Nanobody variants against SsrA-binding protein

The target is SsrA-binding protein.

Target sequence: MSIIDNRKAFFDYHIEERYEAGLVLEGWEVKALRAGRGQIKEGYVVVKHAEIFLIGTHISPLPEASTHIKPDPVRTRKLLLHRDEIKKLIGKVEQRGYTLVPLNFHYKGGRVKCEIGLAKGKKLHDKRETEKKRDWEREKARIMRSAT

Starting nanobody, numbered sequentially along the chain: EVQLVESGGGVVQPGGSLRLSCAASGFTFSNDWMSWVRQAPGKGPEWVSSIDVKGTFTLYADSVKGRFTISRDNSKNTLYLQMNSLRPEDTALYYCARDPKVYGISNDVEDLDHSSQGTLVTVSS

Backbone model:
């Protein structure tokens, strides 16, 4: 059962493969998503040292949420995938032109799940990512040289 | 401008413990994932551990998992590494590093941003 769909992802990218991931949520987030208070279109997926995280998705707390909870609408959220799937994704994302995008939140077996897509961006996005990666690699090289 | 200053290194016997600190300044510490990296004599740098902006998620290299604990105090702009059950192979120069990358994969030391001298840890009997 769908909760929210990222329609923008299908306009911006060619989605080549889809993976279903667990999504680690707090109780207030589950209630908020049930009430339709989520945004997924600004979200992106990052891999850090063989673990996968959902960044930039916005879940707005319900008005009755206690101020003692101090909910963070944009907190980092962990995605749960099988180890084999994580290894496969890492290998493919390292290829030029691929990125990971969140496609939807949905219910399965009473739990919130996130489908993520292995996506190939438009040429303009690919050029911008290449330029950002090149600039970052030059800066890292300067830093590492000063450390040796 | 950006400064990362490590401390807490020293000489310790196998099985011992040390706590490293990294004092950060010149940037908004709470906006960045942070990492520890080490470099043993004659070897290339090795990623040790990472922590997210709020300290909710911690990641460890297999070689240190269960023995090392990364933590941060955003009110003090300080990153920590608690090292227990130290082994001779943990002997290295330890640095803290910023991990500002929010796109793609941060699996290699080359993805990390650091500009520090490090603190030396020597584990010998």
């Amino acid at each position: 059962m769908s909760i929210i769909d990222n329609r923008k992802a299908f306009f911006d990218y060619h989605i080549e493969e889809r993976y279903e991931a667990g999504l680690v949520l707090e109780g207030w987030e589950v209630k908020a998503l049930r009430a339709g208070r989520g945004q997924i279109k600004e979200g992106y997926v990052v891999v850090k040292h063989a673990e996968i995280f959902l960044i930039g998705t916005h879940i707005s707390p319900l008005p009755e949420a206690s101020t003692h909870i101090k909910p963070d609408p944009v907190r980092t959220r962990k995605l749960l995938l099988h180890r084999d799937e994580i290894k496969k994704l890492i290998g493919k994302v390292e290829q030029r032109g691929y990125t990971l995008v969140p496609l939807n939140f949905h219910y399965k077996g009473g739990r919130v799940k996130c489908e993520i897509g292995l996506a190939k961006g438009k040429k303009l996005h690919d050029k911008r990512e290449t330029e950002k990666k090149r600039d970052w690699e030059r800066e890292k090289a300067r830093i590492m040289r000063s450390a040796t | 401008e950006v400064q990362l200053v490590e401390s807490g290194g020293g000489v310790v016997q196998p099985g011992g413990s040390l706590r490293l600190s990294c004092a950060a300044s010149g940037f908004t510490f709470s906006n960045d994932w942070m990492s520890w990296v080490r470099q043993a004599p004659g070897k290339g740098p090795e990623w040790v551990s990472s922590i997210d902006v709020k300290g909710t998620f911690t990641l460890y290299a297999d070689s240190v998992k269960g023995r090392f604990t990364i933590s941060r105090d955003n009110s003090k702009n300080t990153l920590y590494l608690q090292m227990n059950s130290l082994r001779p192979e943990d002997t290295a120069l330890y640095y803290c590093a910023r991990d500002p990358k929010v796109y793609g994969i941060s699996n290699d030391v080359e993805d990390l941003d650091h500009s520090s001298q490090g603190t030396l840890v020597t584990v010998s009997s």

All structures and outcomes described here are computed predictions, and none has been checked by experiment.

Variant 1. Ile105Trp enlarges a nanobody residue that rests against target Val47, Ile90 and Val93. Compared with the starting design, which serves as the reference, the substitution is predicted to diminish binding. The complex can no longer be modelled with confidence, perhaps because the indole is too bulky for this hydrophobic patch.

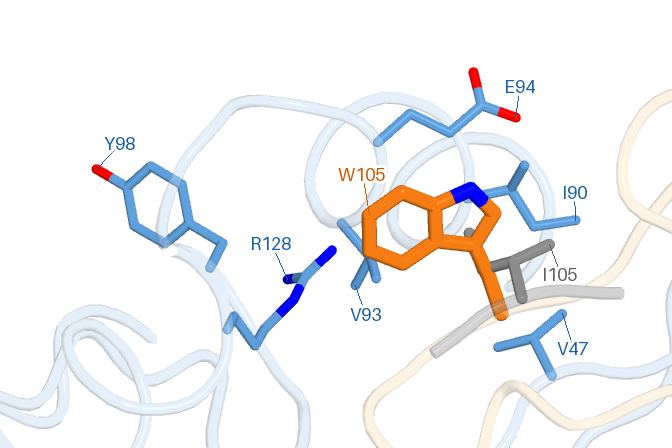
Ile105Trp, with the old side chain in gray, the new one in orange and target residues, including Val47, Ile90 and Val93, in blue. Only one of the repeated predictions is pictured each time, with dashes for its possible hydrogen bonds; the text follows the consensus of the predictions, so the two can differ.

Variant 2. Lys54Tyr replaces the nanobody lysine that forms a salt bridge with target Asp72. This is expected to hurt badly. No reliable binding arrangement emerges, and a likely reason is that neutral tyrosine cannot supply the positive charge that pairs with the aspartate.

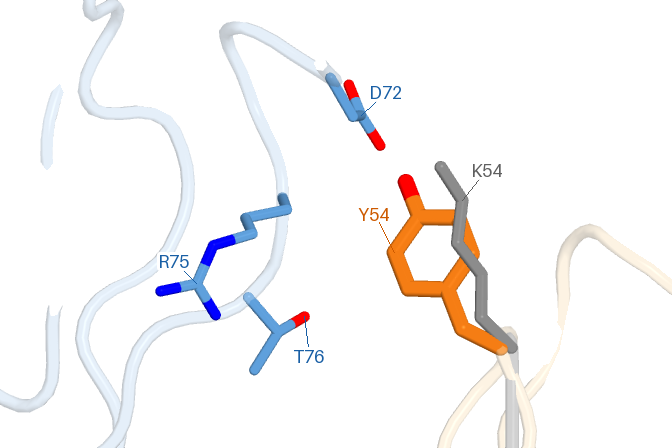
Lys54Tyr overlaid on the reference pose, near target Asp72, Arg75 and Thr76.

Variant 3. Trp33Phe shrinks the nanobody ring system that lies against target Lys48 and Phe53. The substitution is predicted to be very harmful. The nanobody's placement becomes uncertain, which suggests that aromatic character is not enough and that the broad face of the indole is needed to cover both target side chains.

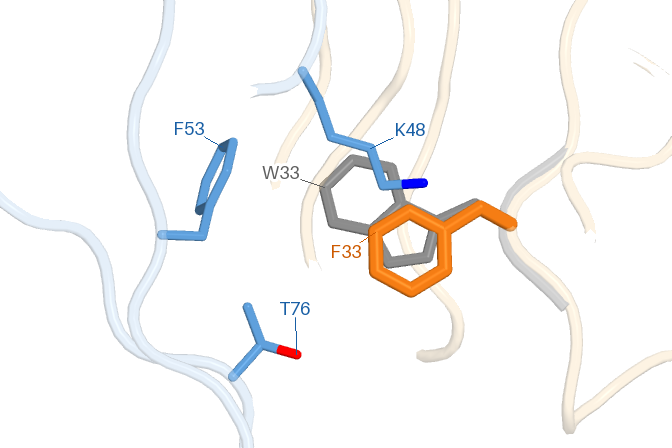
Trp33Phe superimposed on the reference pose, with target Lys48, Phe53 and Thr76.

Variant 4. Val102Leu lengthens a nanobody side chain that only grazes target Tyr44 and Val46. It is predicted to be harmless but to bring no gain, so the reference keeps valine. The binding pose moves, and leucine brushes target Tyr44 and Arg138. Neither side chain seems buried enough for an extra carbon to matter.

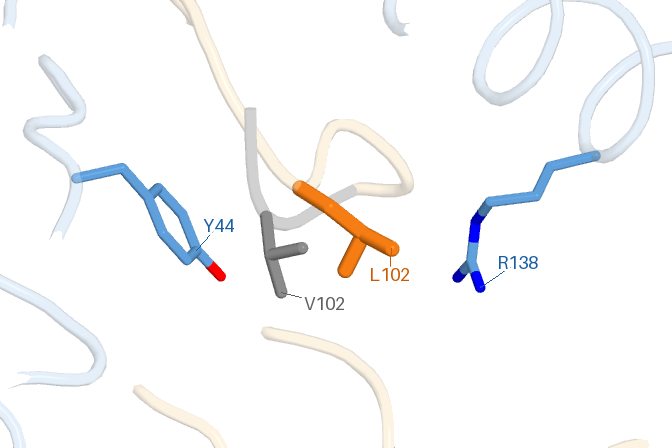
Val102Leu beside target Tyr44 and Arg138.

Variant 5. His114Ile changes a nanobody residue that has no persistent contact with the target. The substitution is predicted to boost binding, and this variant becomes the reference. Isoleucine makes no lasting contact either, although the nanobody sits differently on the target. The contacts do not explain the gain.

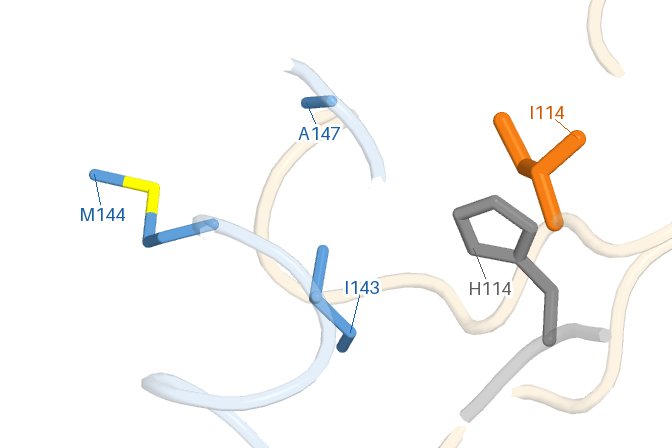
His114Ile with target Ile143, Met144 and Ala147.

Variant 6. Asp52Phe puts an aromatic ring where the nanobody's aspartate lightly touches target Thr76. Binding is predicted to diminish sharply. The variant gives no dependable model of the complex. A light contact need not mean spare room, and the ring may crowd a spot better suited to a short polar group.

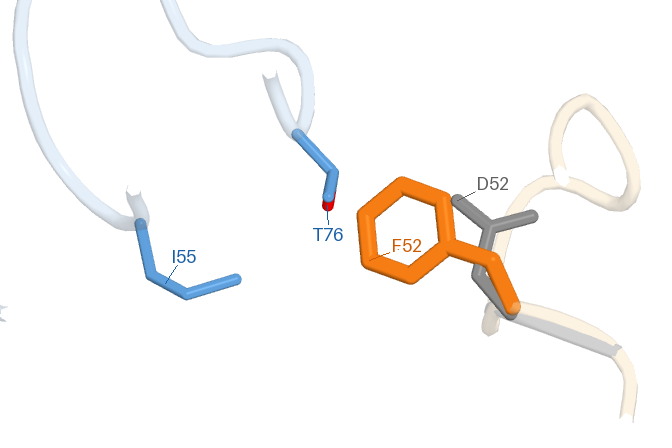
Asp52Phe laid onto the reference pose, near target Ile55 and Thr76.

Variant 7. Phe57Gln exchanges a nanobody ring lying against target Phe53, Thr76, Arg77 and Lys78 for a flexible amide. The change is expected to help and is carried into the reference. Glutamine keeps the contacts with target Phe53 and Thr76, and may suit this largely polar stretch better than a ring does. The pose also shifts, bringing target Lys140 into a salt bridge with nanobody Asp32, against Val102 and close to the like-charged Arg98. Nanobody Tyr103 leaves target Lys132, and nanobody Ser106 loses a backbone hydrogen bond to target His49. With so much rearranged, the gain may not be purely local.

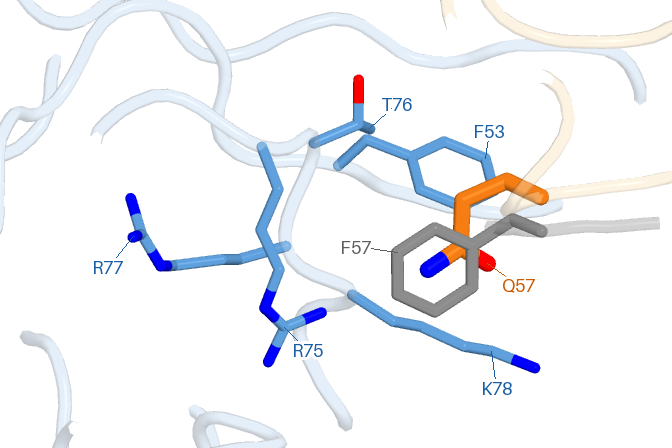
Phe57Gln among target Phe53, Thr76, Arg77 and Lys78.

Variant 8. Gly104Ala adds a methyl group where the nanobody backbone hydrogen-bonds to the backbone of target Val45 and Val47. This is predicted to be severely harmful. Alanine only skims target Val47 and Lys48, the backbone pairing at this position disappears, and the displaced nanobody loses its contacts with target Lys140. The pairing probably depends on a close approach or a backbone conformation that glycine allows.

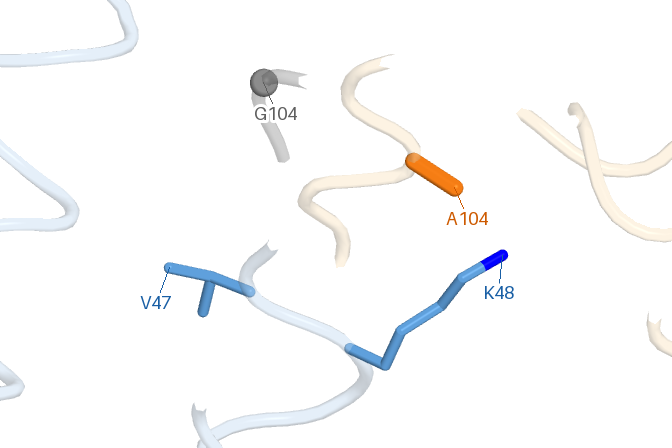
Gly104Ala near target Val47 and Lys48, with the reference nanobody laid onto the variant's pose.

Variant 9. Ile105Phe introduces a ring at the nanobody position that now contacts target Val47, Ile90, Val93 and Glu94. The substitution is expected to hurt. Phenylalanine retains Val47 and Val93 but gives up Ile90 and Glu94, and nanobody Asn107 loses a backbone hydrogen bond to target His49. In this background, a flat ring appears to fit the target helix less well than a branched chain.

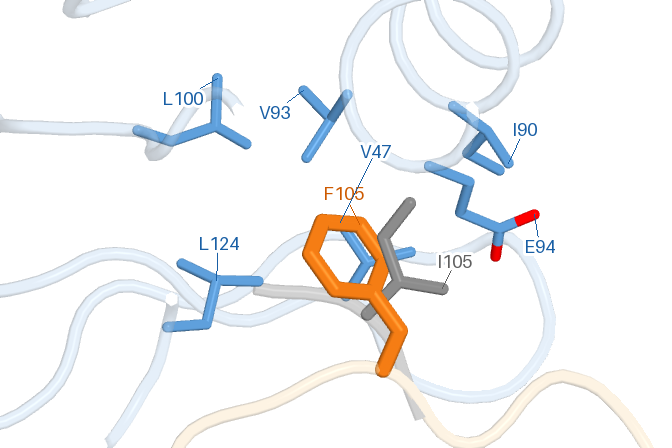
Ile105Phe with target residues including Val47, Ile90, Val93 and Glu94.

Variant 10. Leu59Glu places a negative charge on a nanobody residue nestled among target Lys48, His49, Glu51 and Phe53. It is predicted to diminish binding greatly. No trustworthy pose results. Although Lys48 could offer a partner, lost hydrophobic packing and repulsion from Glu51 plausibly outweigh that attraction.

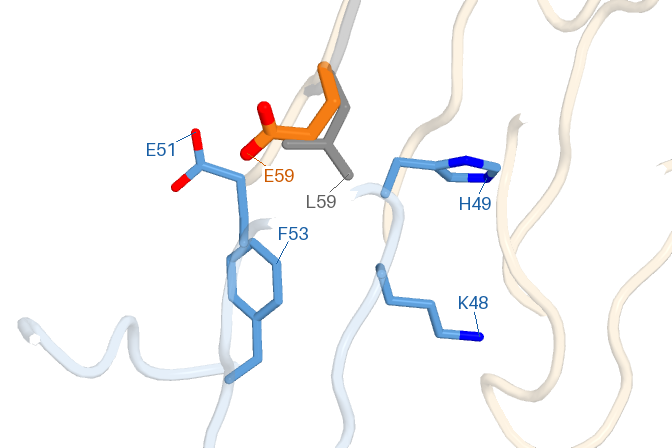
Leu59Glu overlaid on the reference pose, with target Lys48, His49, Glu51 and Phe53.

Variant 11. Asp32Tyr removes the nanobody carboxylate that forms a salt bridge with target Lys140. The substitution is predicted to be helpful, and the reference now includes it. Tyrosine has no stable target contact. Target Lys140 no longer lies near nanobody Arg98 or against Val102, while target Lys48 gains a hydrogen bond from nanobody Ser106 and loses its packing with nanobody Asp99. The benefit is probably indirect, perhaps arising from the new bond and the separation of like charges.

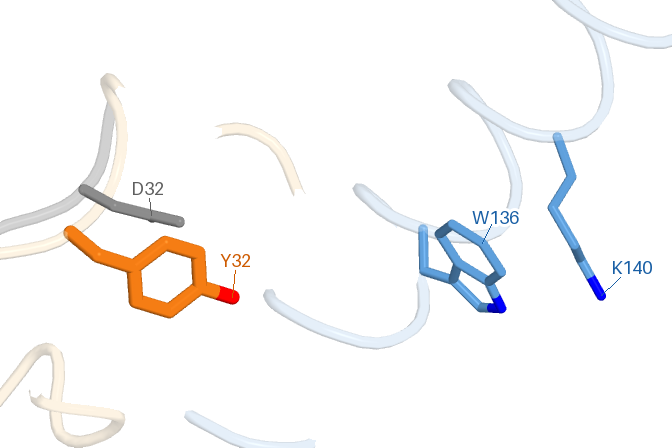
Asp32Tyr with target Trp136 and Lys140.

Variant 12. Ile114His restores the nanobody's original histidine at a position that still makes no sustained target contact. Binding is expected to stay about the same, and isoleucine remains in the reference. Histidine does not engage the target either. The earlier advantage of isoleucine therefore seems to depend on the surrounding sequence or pose.

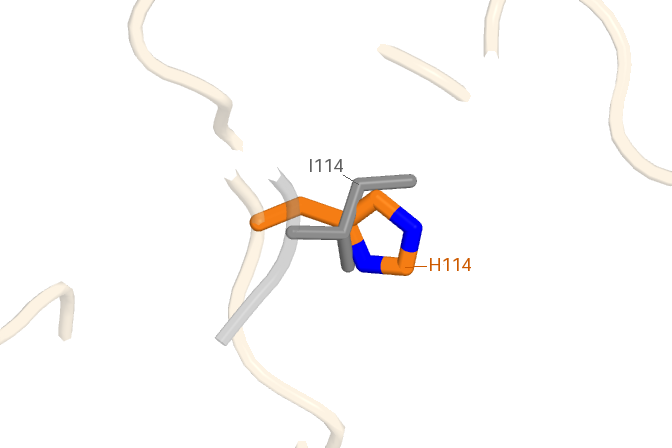
Ile114His, with no target residue close enough to be drawn.

Variant 13. Ile105Phe is now made in the reference carrying Tyr32, where the isoleucine touches target Val47, Ile90 and Val93. Here it is predicted to be harmless, though without benefit, and it is not kept. The ring contacts target Val46, Val47, Val93 and Leu100, while nanobody Gly104 loses its backbone bond to Val47. New packing may offset that loss, so phenylalanine looks tolerable in some settings without surpassing isoleucine.

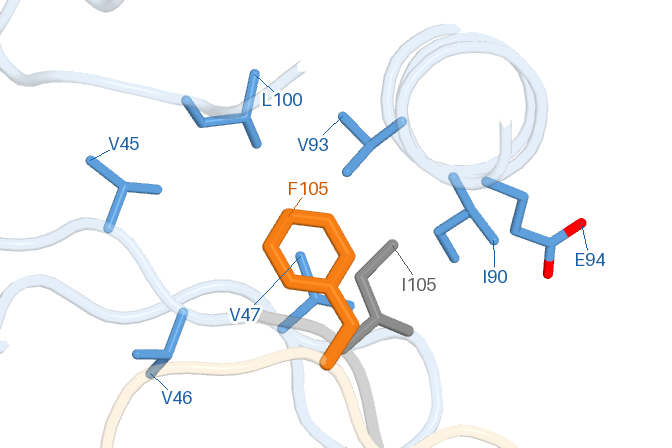
Ile105Phe with target residues including Val46, Val47, Ile90, Val93 and Leu100.

Variant 14. Ser106Gly strips the side chain from a nanobody residue that hydrogen-bonds to target Lys48 and pairs with the backbone of target Val47 and His49. This is expected to hurt considerably. Glycine keeps only the Val47 bond, and nanobody Ser50 also loses its hydrogen bond to His49. The missing hydroxyl and the added flexibility probably loosen this segment.

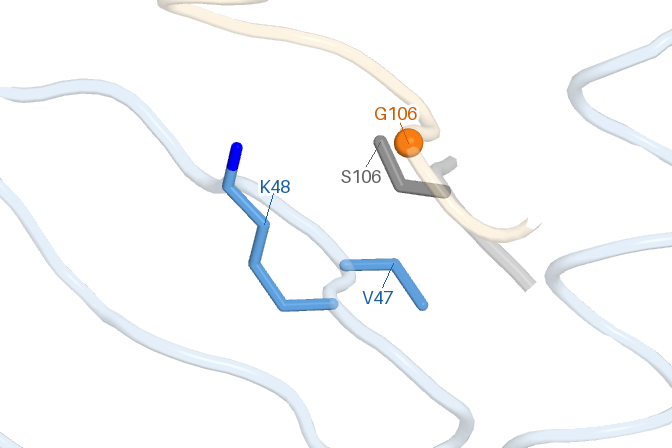
Ser106Gly next to target Val47 and Lys48.

Variant 15. Ser106Phe puts a large ring in place of the same serine, with its bonds to target Val47, Lys48 and His49. The predicted effect is strongly harmful. The backbone pairing survives, but the ring leans on Lys48 without hydrogen-bonding to it, and the nanobody changes position. Bulk apparently makes a poor replacement for a small polar contact here.

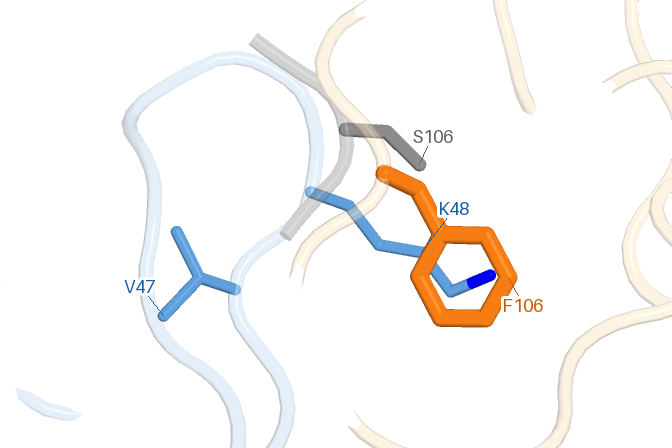
Ser106Phe next to target Val47 and Lys48.

Variant 16. Ser106Asn swaps the nanobody hydroxyl that bonds to target Lys48 for a longer amide. The substitution is predicted to diminish binding. Asparagine preserves the backbone bonds to target Val47 and His49 but makes none to Lys48. Its penalty is milder than that of glycine or phenylalanine, which suggests that modest size and polarity only partly reproduce serine's fit.

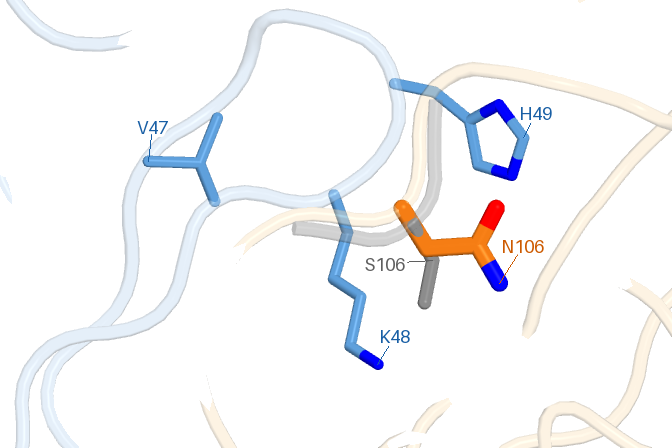
Ser106Asn near target Val47, Lys48 and His49, with the reference nanobody laid onto the variant's pose.

Variant 17. Lys101Ser shortens a nanobody residue whose backbone hydrogen-bonds to target Lys48. The change is expected to hurt. That bond persists, but the one between nanobody Ser106 and target Lys48 disappears. The nanobody's lysine side chain may help shape the binding loop, even though its direct contact runs through the backbone.

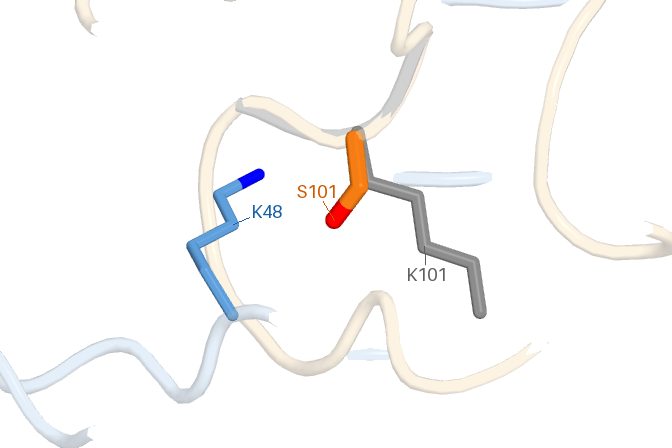
Lys101Ser near target Lys48, with the reference nanobody superimposed on the variant's pose.

The best design overall is variant 11, which carries His114Ile, Phe57Gln and Asp32Tyr. It is predicted to bind far better than the starting nanobody, and its interface is modelled with moderate confidence.

Final nanobody: EVQLVESGGGVVQPGGSLRLSCAASGFTFSNYWMSWVRQAPGKGPEWVSSIDVKGTQTLYADSVKGRFTISRDNSKNTLYLQMNSLRPEDTALYYCARDPKVYGISNDVEDLDISSQGTLVTVSS

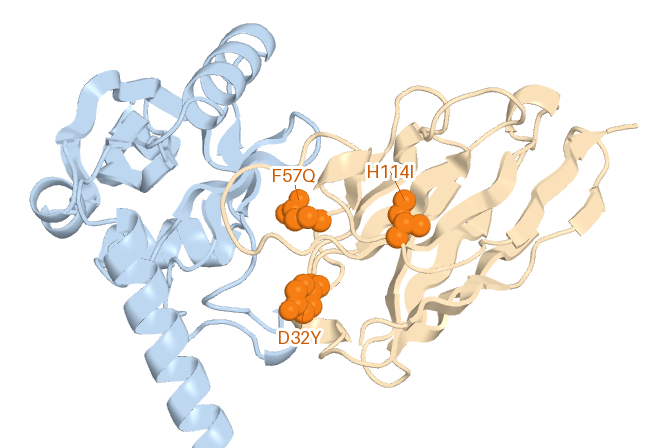
The whole final complex, with the target in pale blue, the nanobody in pale orange and the side chains that differ from the start as orange spheres.

Against this target, the predictions favor a binder loop that pairs with the backbone of target Val47 and His49. In the nanobody, this calls for glycine at 104 and serine at 106, with Asn107 bonding to the backbone of target Ala50. Nanobody Ile105 covers the hydrophobic patch of target Val47, Ile90 and Val93, where the aromatic replacements are at best neutral.

Target Lys48 is a focus of the modelled interface. It forms a salt bridge with nanobody Asp99 and hydrogen bonds with Ser106 and the backbone of Lys101, where lysine is preferred to serine. The nanobody's broad Trp33 and hydrophobic Leu59 lie against both this target lysine and target Phe53. Nearby, nanobody Trp47 and Ser50 hydrogen-bond to target His49. The target loop containing Asp72 and Thr76 favors polar partners from the nanobody: a positive Lys54 for the aspartate, and a compact Asp52 and an amide-bearing Gln57 for the threonine, with the glutamine bonding to its backbone.

Nanobody Tyr32 and Ile114 have no lasting target contacts, so any benefit from them is likely indirect and, at 114, dependent on context. Within the binder's interface, the predictions argue against adding bulk at 52, 104 or 106, removing the hydroxyl at 106, shrinking Trp33, giving up the charge at 54 or placing an acid at 59.